# Tuning a nanobody against a HicB-like antitoxin

The target is a HicB-like antitoxin domain-containing protein from the Microgenomates group, possibly a single domain of it: MDTRVHSYRVIIEKESQKKGFVYVAYAPTLGISDFGKTIDEAVKNIEKAIKLFLETLIELKKPIPDPDSDEYFVTTSKVKILSSAV

The starting nanobody, numbered sequentially rather than by an antibody scheme, is: QVQLQESGGGLVQAGDSLRLSCAASGRTFYINNMGWFRQAPGKEREFVAASGIVDLIADSVKGRFTISRNNAKNTVYLQMNSLKPEDTAVYYCVAAGNLFLLYLGLPGRLVYWGQGTQVTVSS

Predicted starting complex, target first:
Amino acid sequence: MDTRVHSYRVIIEKESQKKGFVYVAYAPTLGISDFGKTIDEAVKNIEKAIKLFLETLIELKKPIPDPDSDEYFVTTSKVKILSSAV
Amino acid sequence: QVQLQESGGGLVQAGDSLRLSCAASGRTFYINNMGWFRQAPGKEREFVAASGIVDLIADSVKGRFTISRNNAKNTVYLQMNSLKPEDTAVYYCVAAGNLFLLYLGLPGRLVYWGQGTQVTVSS
């Protein structure tokens, strides 16, 4: 039996709720998201969602998006400006 | 927190065309799937169409309805051609993290619904 790993990038952001927050996991290449109360839970949930999404595409005879590259770098740029009120 | 605003419903005659619009606002960064469900009187809400990295159309309307979107406006459109009286329903816009769950009849996650717009097709 031949099993192949399909890698897709996941971006996780904290989202405010009426009470507390959740972590939203988003897979940009697939255009799907899920969430969890912890980063670990959000990762597990989006992984399950990705598997189901790919299996559904196969069942519908739709093409599977190419896997993402492993070489991927993310950072944050912080810039000071005057108040947005101007 | 996503708000959906539908428009374009109304009363038309059989054979006419109608175009529904649904604009999403609020925090839409992770909501890339939008689509349409409809509910006829006395029936369960049913899937009509979805737009995402792939488009899905329900078999009952395939060939007559098409879905499209304008990403710059976060707006999805349902073009309904060759309308029939059985297309009479309230049409609900839906946005979700994964509309495939709803398409498969599974409980959705990160799901937002519009208020609905009435489409009435007279003979």

All structures and binding effects here are computed predictions, not laboratory measurements.

## 1. What do Tyr30Arg and Leu110Phe do together?

They are predicted to impair binding. In CDR1, Tyr30 lies against target strand residues Glu15, Val24, Tyr26 and Ser33. Arginine keeps the Tyr26 contact and a backbone hydrogen bond to Ser33, and takes over the binder's Arg27 salt bridge to target Glu13. In CDR3, Phe110 adds target Val24, perhaps too little to offset the packing lost.

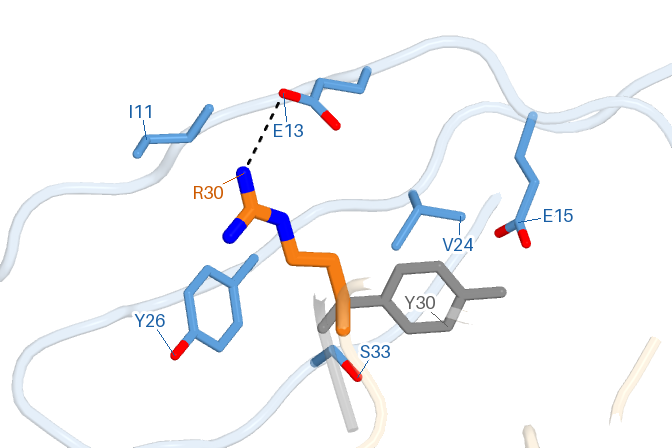
Tyr30Arg, with the old side chain gray, the new one orange, and target residues including Glu13, Glu15 and Tyr26 blue. In every panel, a dashed line is a polar contact in that particular model; the discussion ignores those that don't recur across predictions.

## 2. What if Ile53Val joins Tyr30Arg and Leu110Phe?

The predicted effect is again negative, and the mutant cannot be placed reliably on the target. In the parent's CDR2, Ile53 touches target Leu30, Phe53 and Pro65, a nonpolar patch that the shorter valine may struggle to fill.

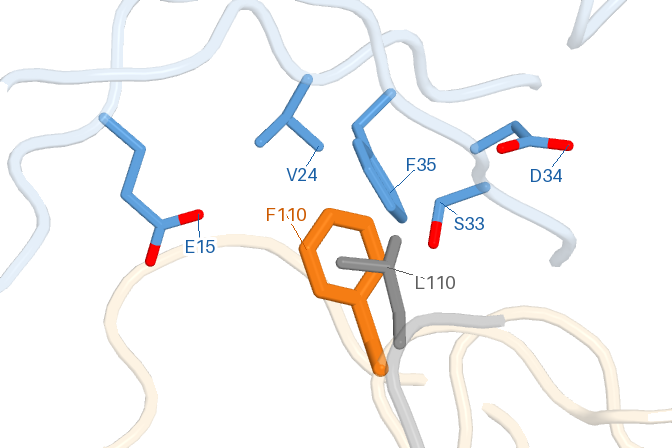
Leu110Phe with target Val24, Ser33, Asp34 and Phe35.

## 3. How do Asp55Glu, Phe100Val and Leu110Phe fare?

The modelled interaction gets stronger, and this mutant becomes the parent. Val100 keeps Phe53 and Thr56 on the target helix while trading Leu57 for Leu52. Phe110 covers target Ser33, Asp34 and Phe35 as leucine did, and residue 55 still only grazes target Lys62. A compact side chain may suit the helix, but no mutation is isolated.

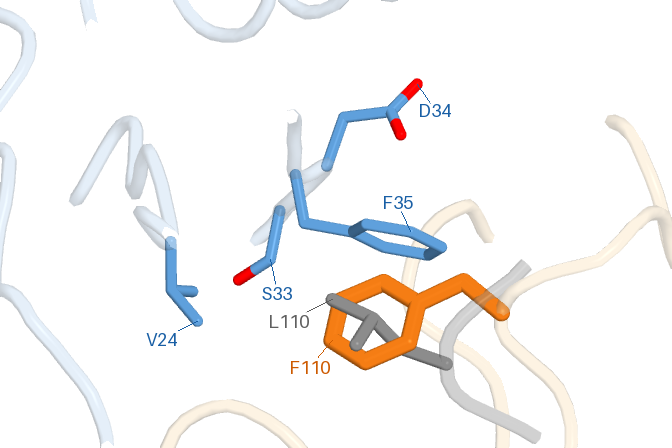
Leu110Phe beside target Val24, Ser33, Asp34 and Phe35.

## 4. Do Ile31Leu and Leu99Ile make a difference?

These swaps are predicted to improve binding, and both carry forward. Residue 31 has no lasting target contact, and residue 99 meets target Phe53 either way. Elsewhere, Val54 regains target Leu57 while Asn98 loosens from target Ile32. The altered branching may reshape the loops, though the contacts offer no clear explanation.

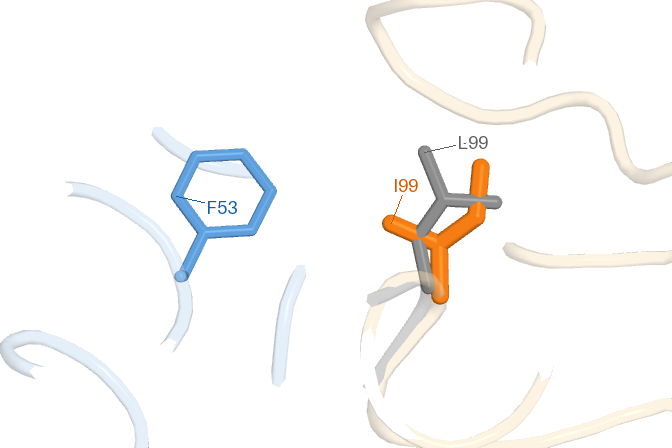
Leu99Ile beside target Phe53.

## 5. What comes of Phe29Tyr, Asn98Ile, Leu104Ile and Phe110Gln?

The modelled interaction gets much weaker, with no dependable bound structure. In the parent, Phe29 touches target Tyr26, Leu104 touches target Leu52, and Asn98 makes only glancing contacts. Phe110 spans the target strands from Val24 to Phe35, so replacing its ring with a polar amide is one plausible cost.

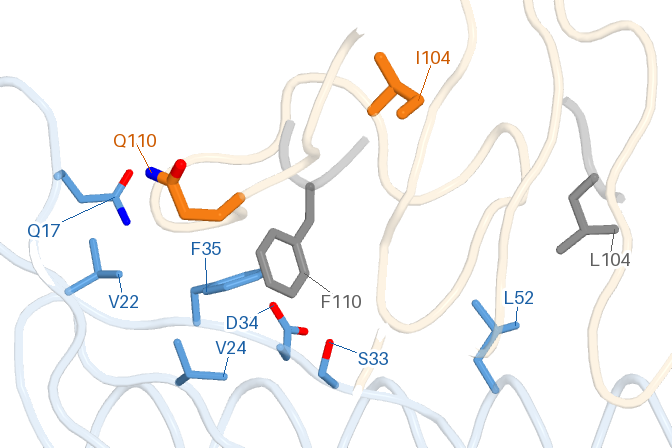
Phe110Gln and Leu104Ile with target Val24, Phe35 and Leu52.

## 6. How about Tyr30Phe with Phe110Tyr?

Predicted binding is essentially unchanged, so the parent stays. Without its hydroxyl, residue 30 loses a hydrogen bond to target Glu15 but still rests on Val24 and Tyr26, adding Glu13. Tyr110 keeps target Ser33 through Phe35 while losing Val24. Retaining both rings may preserve enough packing.

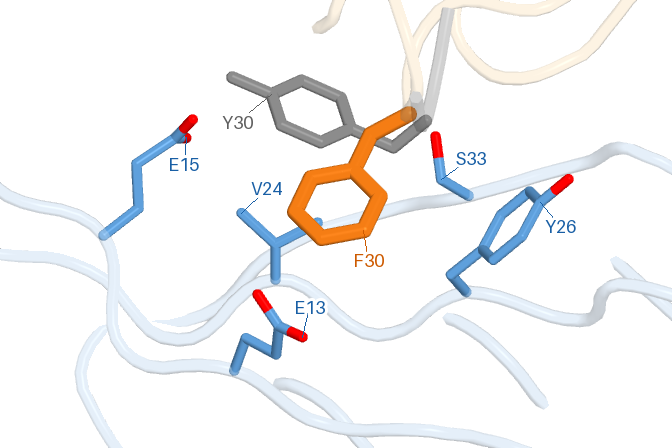
Tyr30Phe among target Glu13, Glu15, Val24 and Tyr26.

## 7. What happens with Ile99Leu, Val100Phe, Tyr103Ile and Phe110Tyr?

The predicted effect is strongly negative. CDR3 gives up contacts along the target helix: residue 99 leaves Phe53, residue 100 leaves Leu52, and residue 103 leaves Leu60. Tyr110 gains a hydrogen bond to target Glu15, which apparently cannot replace that nonpolar packing.

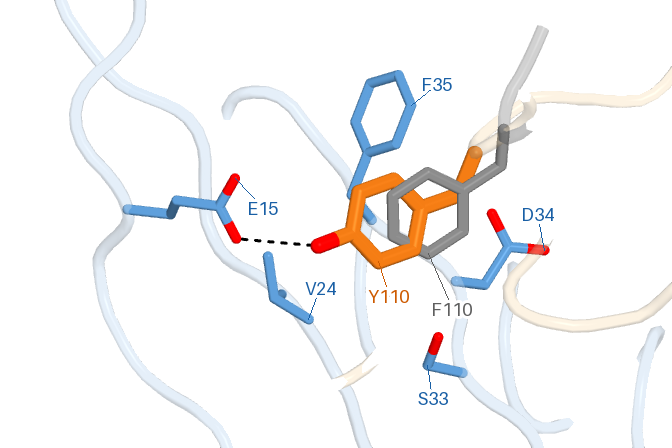
Phe110Tyr with target Glu15, Val24 and Phe35.

## 8. Do Gly105Gln and Val111Glu matter?

The pair is predicted to impair binding severely, and no trustworthy pose emerges. Neither position steadily touches the target in the parent, so direct contacts do not explain this. The new charge might disturb the base of CDR3.

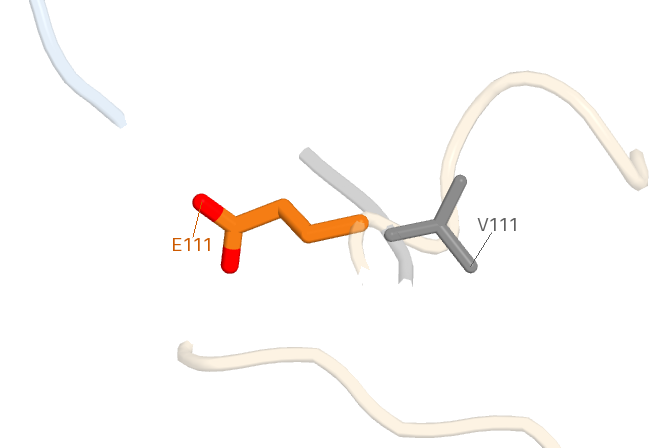
Val111Glu laid onto the parent's pose, with no target residue near enough to draw.

## 9. Where do Ile53Val, Glu55Asp, Val100Leu and Phe110Leu lead?

They lead to a much weaker modelled interaction. Val53 holds target Leu30 but no longer reaches Phe53 or Pro65. Leu100 loses target Leu52, Leu110 loses target Val24, and residue 55 remains peripheral. Each swap is chemically conservative, but the packing losses probably add up.

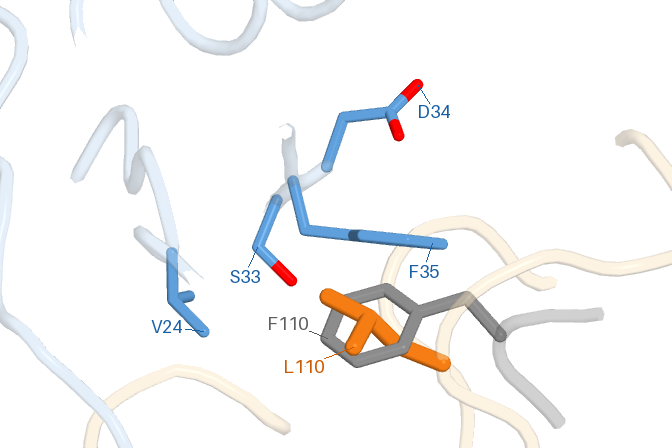
Phe110Leu beside target Val24, Ser33, Asp34 and Phe35.

## 10. What follows from Tyr30Arg, Asn32Ile, Asn33Asp and Leu56Phe?

Predicted binding is sharply impaired. CDR1 loses its hydrogen bonds from Tyr30 to target Glu15 and Ser33, from Asn32 to target Tyr26, and from Asn33 to the target's Gly31 backbone. Neither isoleucine nor charged aspartate has asparagine's side-chain donor. Phe56 adds target Leu57 and Leu60, seemingly without compensating.

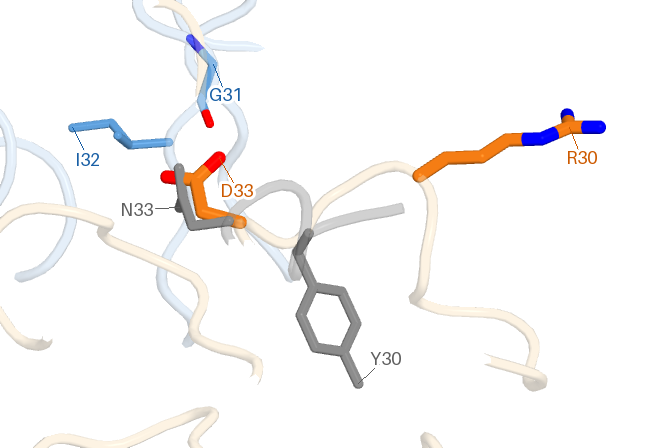
Tyr30Arg and Asn33Asp near target Gly31 and Ile32, with the parent laid onto the mutant's pose.

## 11. How do Tyr30Ile, Ile99Leu, Leu104Asp and Arg109Ser play out?

The modelled interaction weakens greatly. Ile30 lacks tyrosine's contacts with the target strands, and Asp104 stops packing against target Leu52, an unlikely partner for a charge. Ser109 loses arginine's salt bridge to target Asp34 and its hydrogen bond to the Phe35 backbone. Leu99 still meets target Phe53.

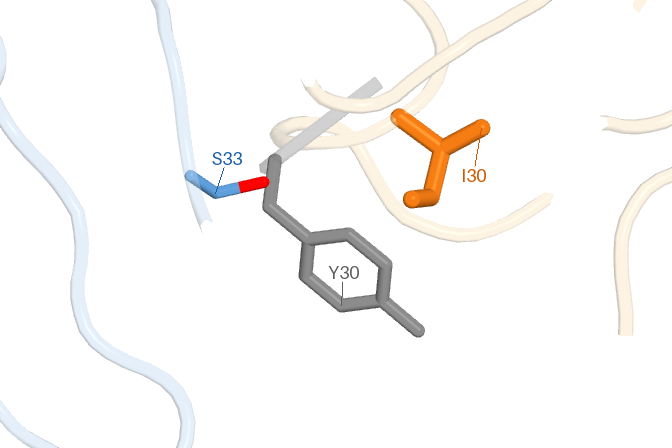
Tyr30Ile near target Ser33, with the parent laid onto the mutant's pose.

## 12. What about Tyr30Arg, Ile53Val and Gly105Gln?

This combination has a large negative predicted effect, and its placement is uncertain. It alters both the ring lying on target Val24 and Tyr26 and the isoleucine reaching target Phe53 and Pro65, possibly loosening separate patches at once.

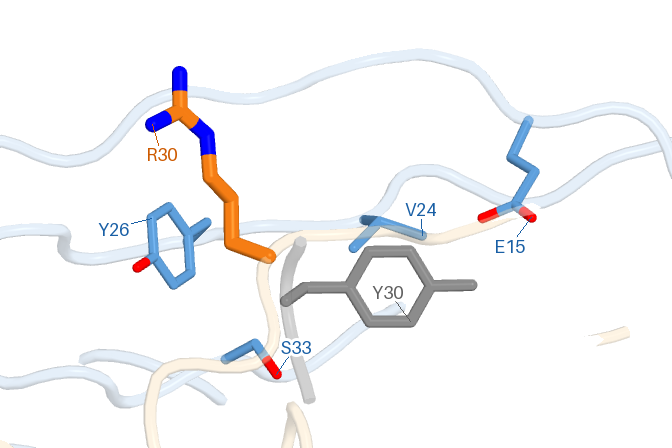
Tyr30Arg with target Glu15, Val24, Tyr26 and Ser33.

## 13. What do Phe29Asn, Tyr30Lys and Asn32Ser change?

They make the modelled interaction far weaker. Asn29 loses the ring contact with target Tyr26, and Ser32 touches target Gly31 instead of hydrogen bonding to Tyr26. Lys30 pairs with target Glu13 but gives up Glu15, Val24 and Ser33. A salt bridge seems a poor exchange for those losses.

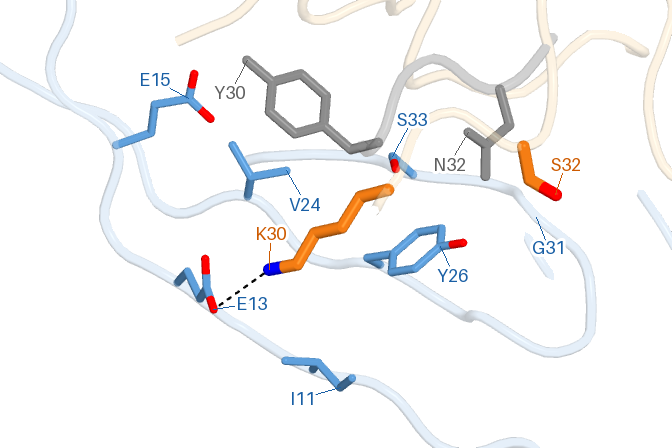
Tyr30Lys and Asn32Ser among target Glu13, Tyr26, Gly31 and Ser33.

## 14. How does a mutant with Ile53Asn, Val100Phe and Phe110Leu compare?

Its modelled interaction is much weaker than the parent's. Asn53 hydrogen bonds to the backbone of target Thr29 and Leu30 but abandons Phe53 and Pro65. Phe100 trades target Leu52 for Leu57, and Leu110 loses target Val24. Again, new polar bonds appear not to repay lost nonpolar contact.

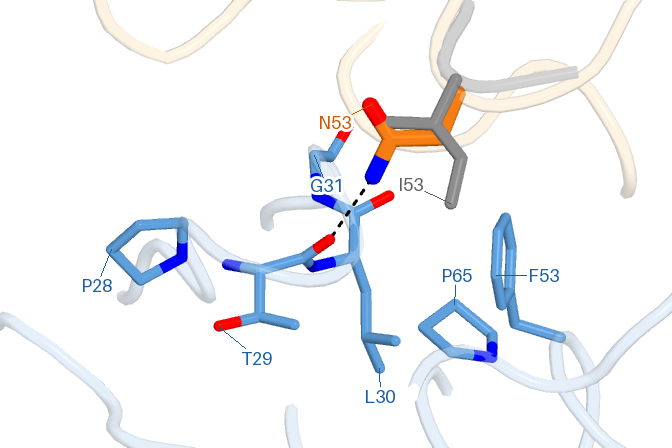
Ile53Asn with target Thr29, Leu30, Phe53 and Pro65.

## 15. What do Tyr30Arg and Gly105Gln do as a pair?

They are predicted to impair binding greatly. Arg30 forms a salt bridge with target Glu15 but loses Val24, while Gln105 finds no steady partner. Farther away, Leu101 and Leu104 leave target Leu52 and Ile53 leaves target Pro65, suggesting a wider shift in fit.

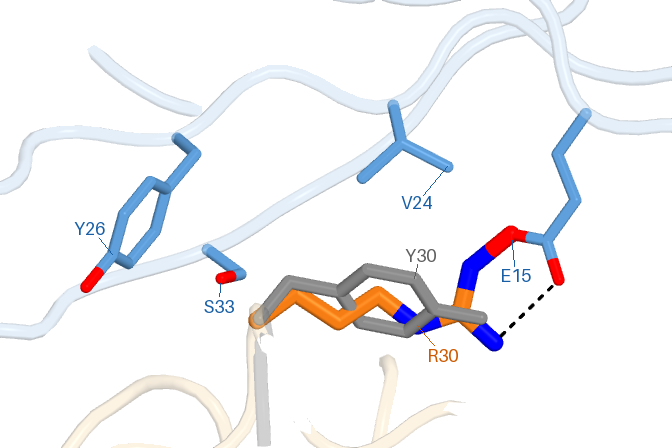
Tyr30Arg beside target Glu15, Val24, Tyr26 and Ser33.

## 16. What is the effect of Arg27Phe, Ile53Leu and Phe110His?

The predicted effect is negative. Leu53 keeps isoleucine's partners, and Phe27 loses only a faint contact with target Glu13. His110 retains target Phe35 but sheds Val24, Ser33 and Asp34, making this smaller, more polar ring a plausible cause.

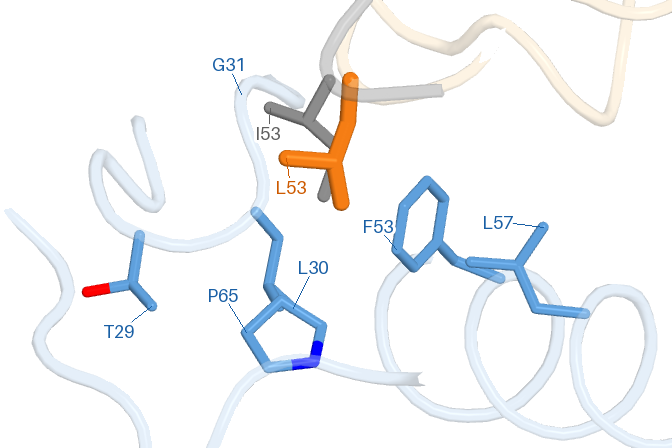
Ile53Leu among target Leu30, Phe53, Leu57 and Pro65.

## 17. How do Tyr30Arg, Val54Ile, Leu101Arg and Gly105Gln combine?

The modelled interaction gets stronger, making this mutant the new parent. Arg30 keeps target Tyr26 and the backbone bond to Ser33. Ile54 meets target Leu57 as valine did, Arg101 only brushes target Leu52 where leucine packed, and Gln105 has no steady contact.

Mutant 15 lacks only Val54Ile and Leu101Arg, so one or both must account for the reversal, although the contacts do not reveal how.

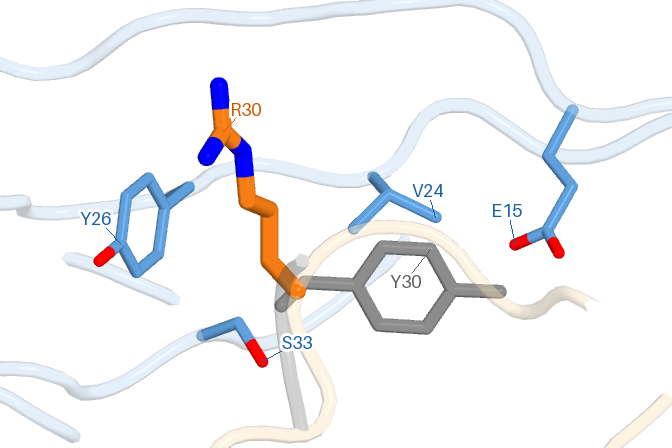
Tyr30Arg near target Glu15, Val24, Tyr26 and Ser33.

## 18. What results from Leu56Gly, Tyr103Pro and Arg109Met?

They are predicted to impair binding heavily, leaving no reliable pose. In the parent, Leu56 rests on target Lys62, Tyr103 on target Leu60, and Arg109 bonds with target Asp34 and Phe35. Glycine removes a side chain, proline restricts the backbone and methionine cannot form a salt bridge, so any could contribute.

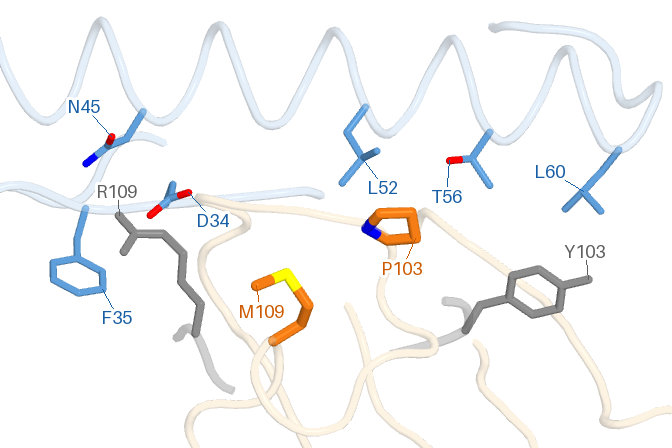
Arg109Met and Tyr103Pro laid onto the parent's pose, with target Asp34, Phe35 and Leu60.

## What does this target want from a binder?

Mutant 17 is the best design overall, with a confidently modelled interface and far stronger predicted binding than the start. It carries Tyr30Arg, Ile31Leu, Val54Ile, Asp55Glu, Leu99Ile, Phe100Val, Leu101Arg, Gly105Gln and Leu110Phe.

Its sequence is: QVQLQESGGGLVQAGDSLRLSCAASGRTFRLNNMGWFRQAPGKEREFVAASGIIELIADSVKGRFTISRNNAKNTVYLQMNSLKPEDTAVYYCVAAGNIVRLYLQLPGRFVYWGQGTQVTVSS

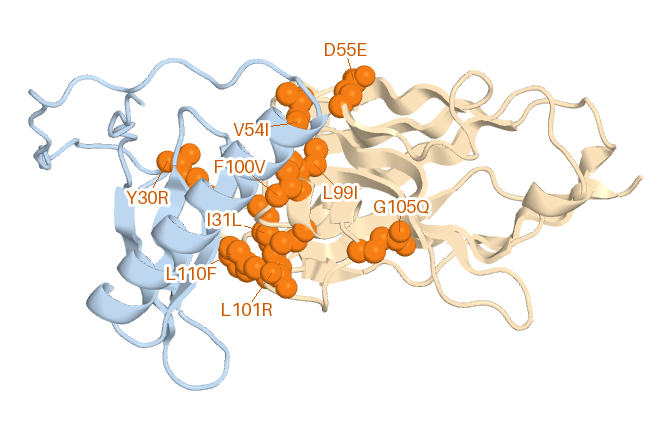
The whole final complex, with the target pale blue, the binder pale orange and side chains that differ from the start as orange spheres.

Around the target helix, the predictions favor nonpolar coverage. Binder Ile53, Ile99 and a compact Val100 gather around target Phe53, while Ile54, Tyr103 and Leu104 meet target Leu57, Leu60 and Leu52, respectively. Binder Leu56 rests on nearby target Lys62.

Along the target strands, they favor a large aromatic ring at binder position 110 and Arg109 paired with target Asp34. Binder Asn32 and Asn33 supply hydrogen bonds to target Tyr26 and Gly31, and the backbones of binder residues 30 and 97 bond to target Ser33. Position 30 accommodates an aromatic ring, whereas arginine there comes out ahead only alongside Ile54 and Arg101.

The predictions disfavor mutants that shorten Ile53 or make it polar, put glutamine or histidine at 110, remove Arg109, or trade broad packing for a new polar bond. Because every mutant combines changes, these preferences are inferences that can shift with the surrounding sequence.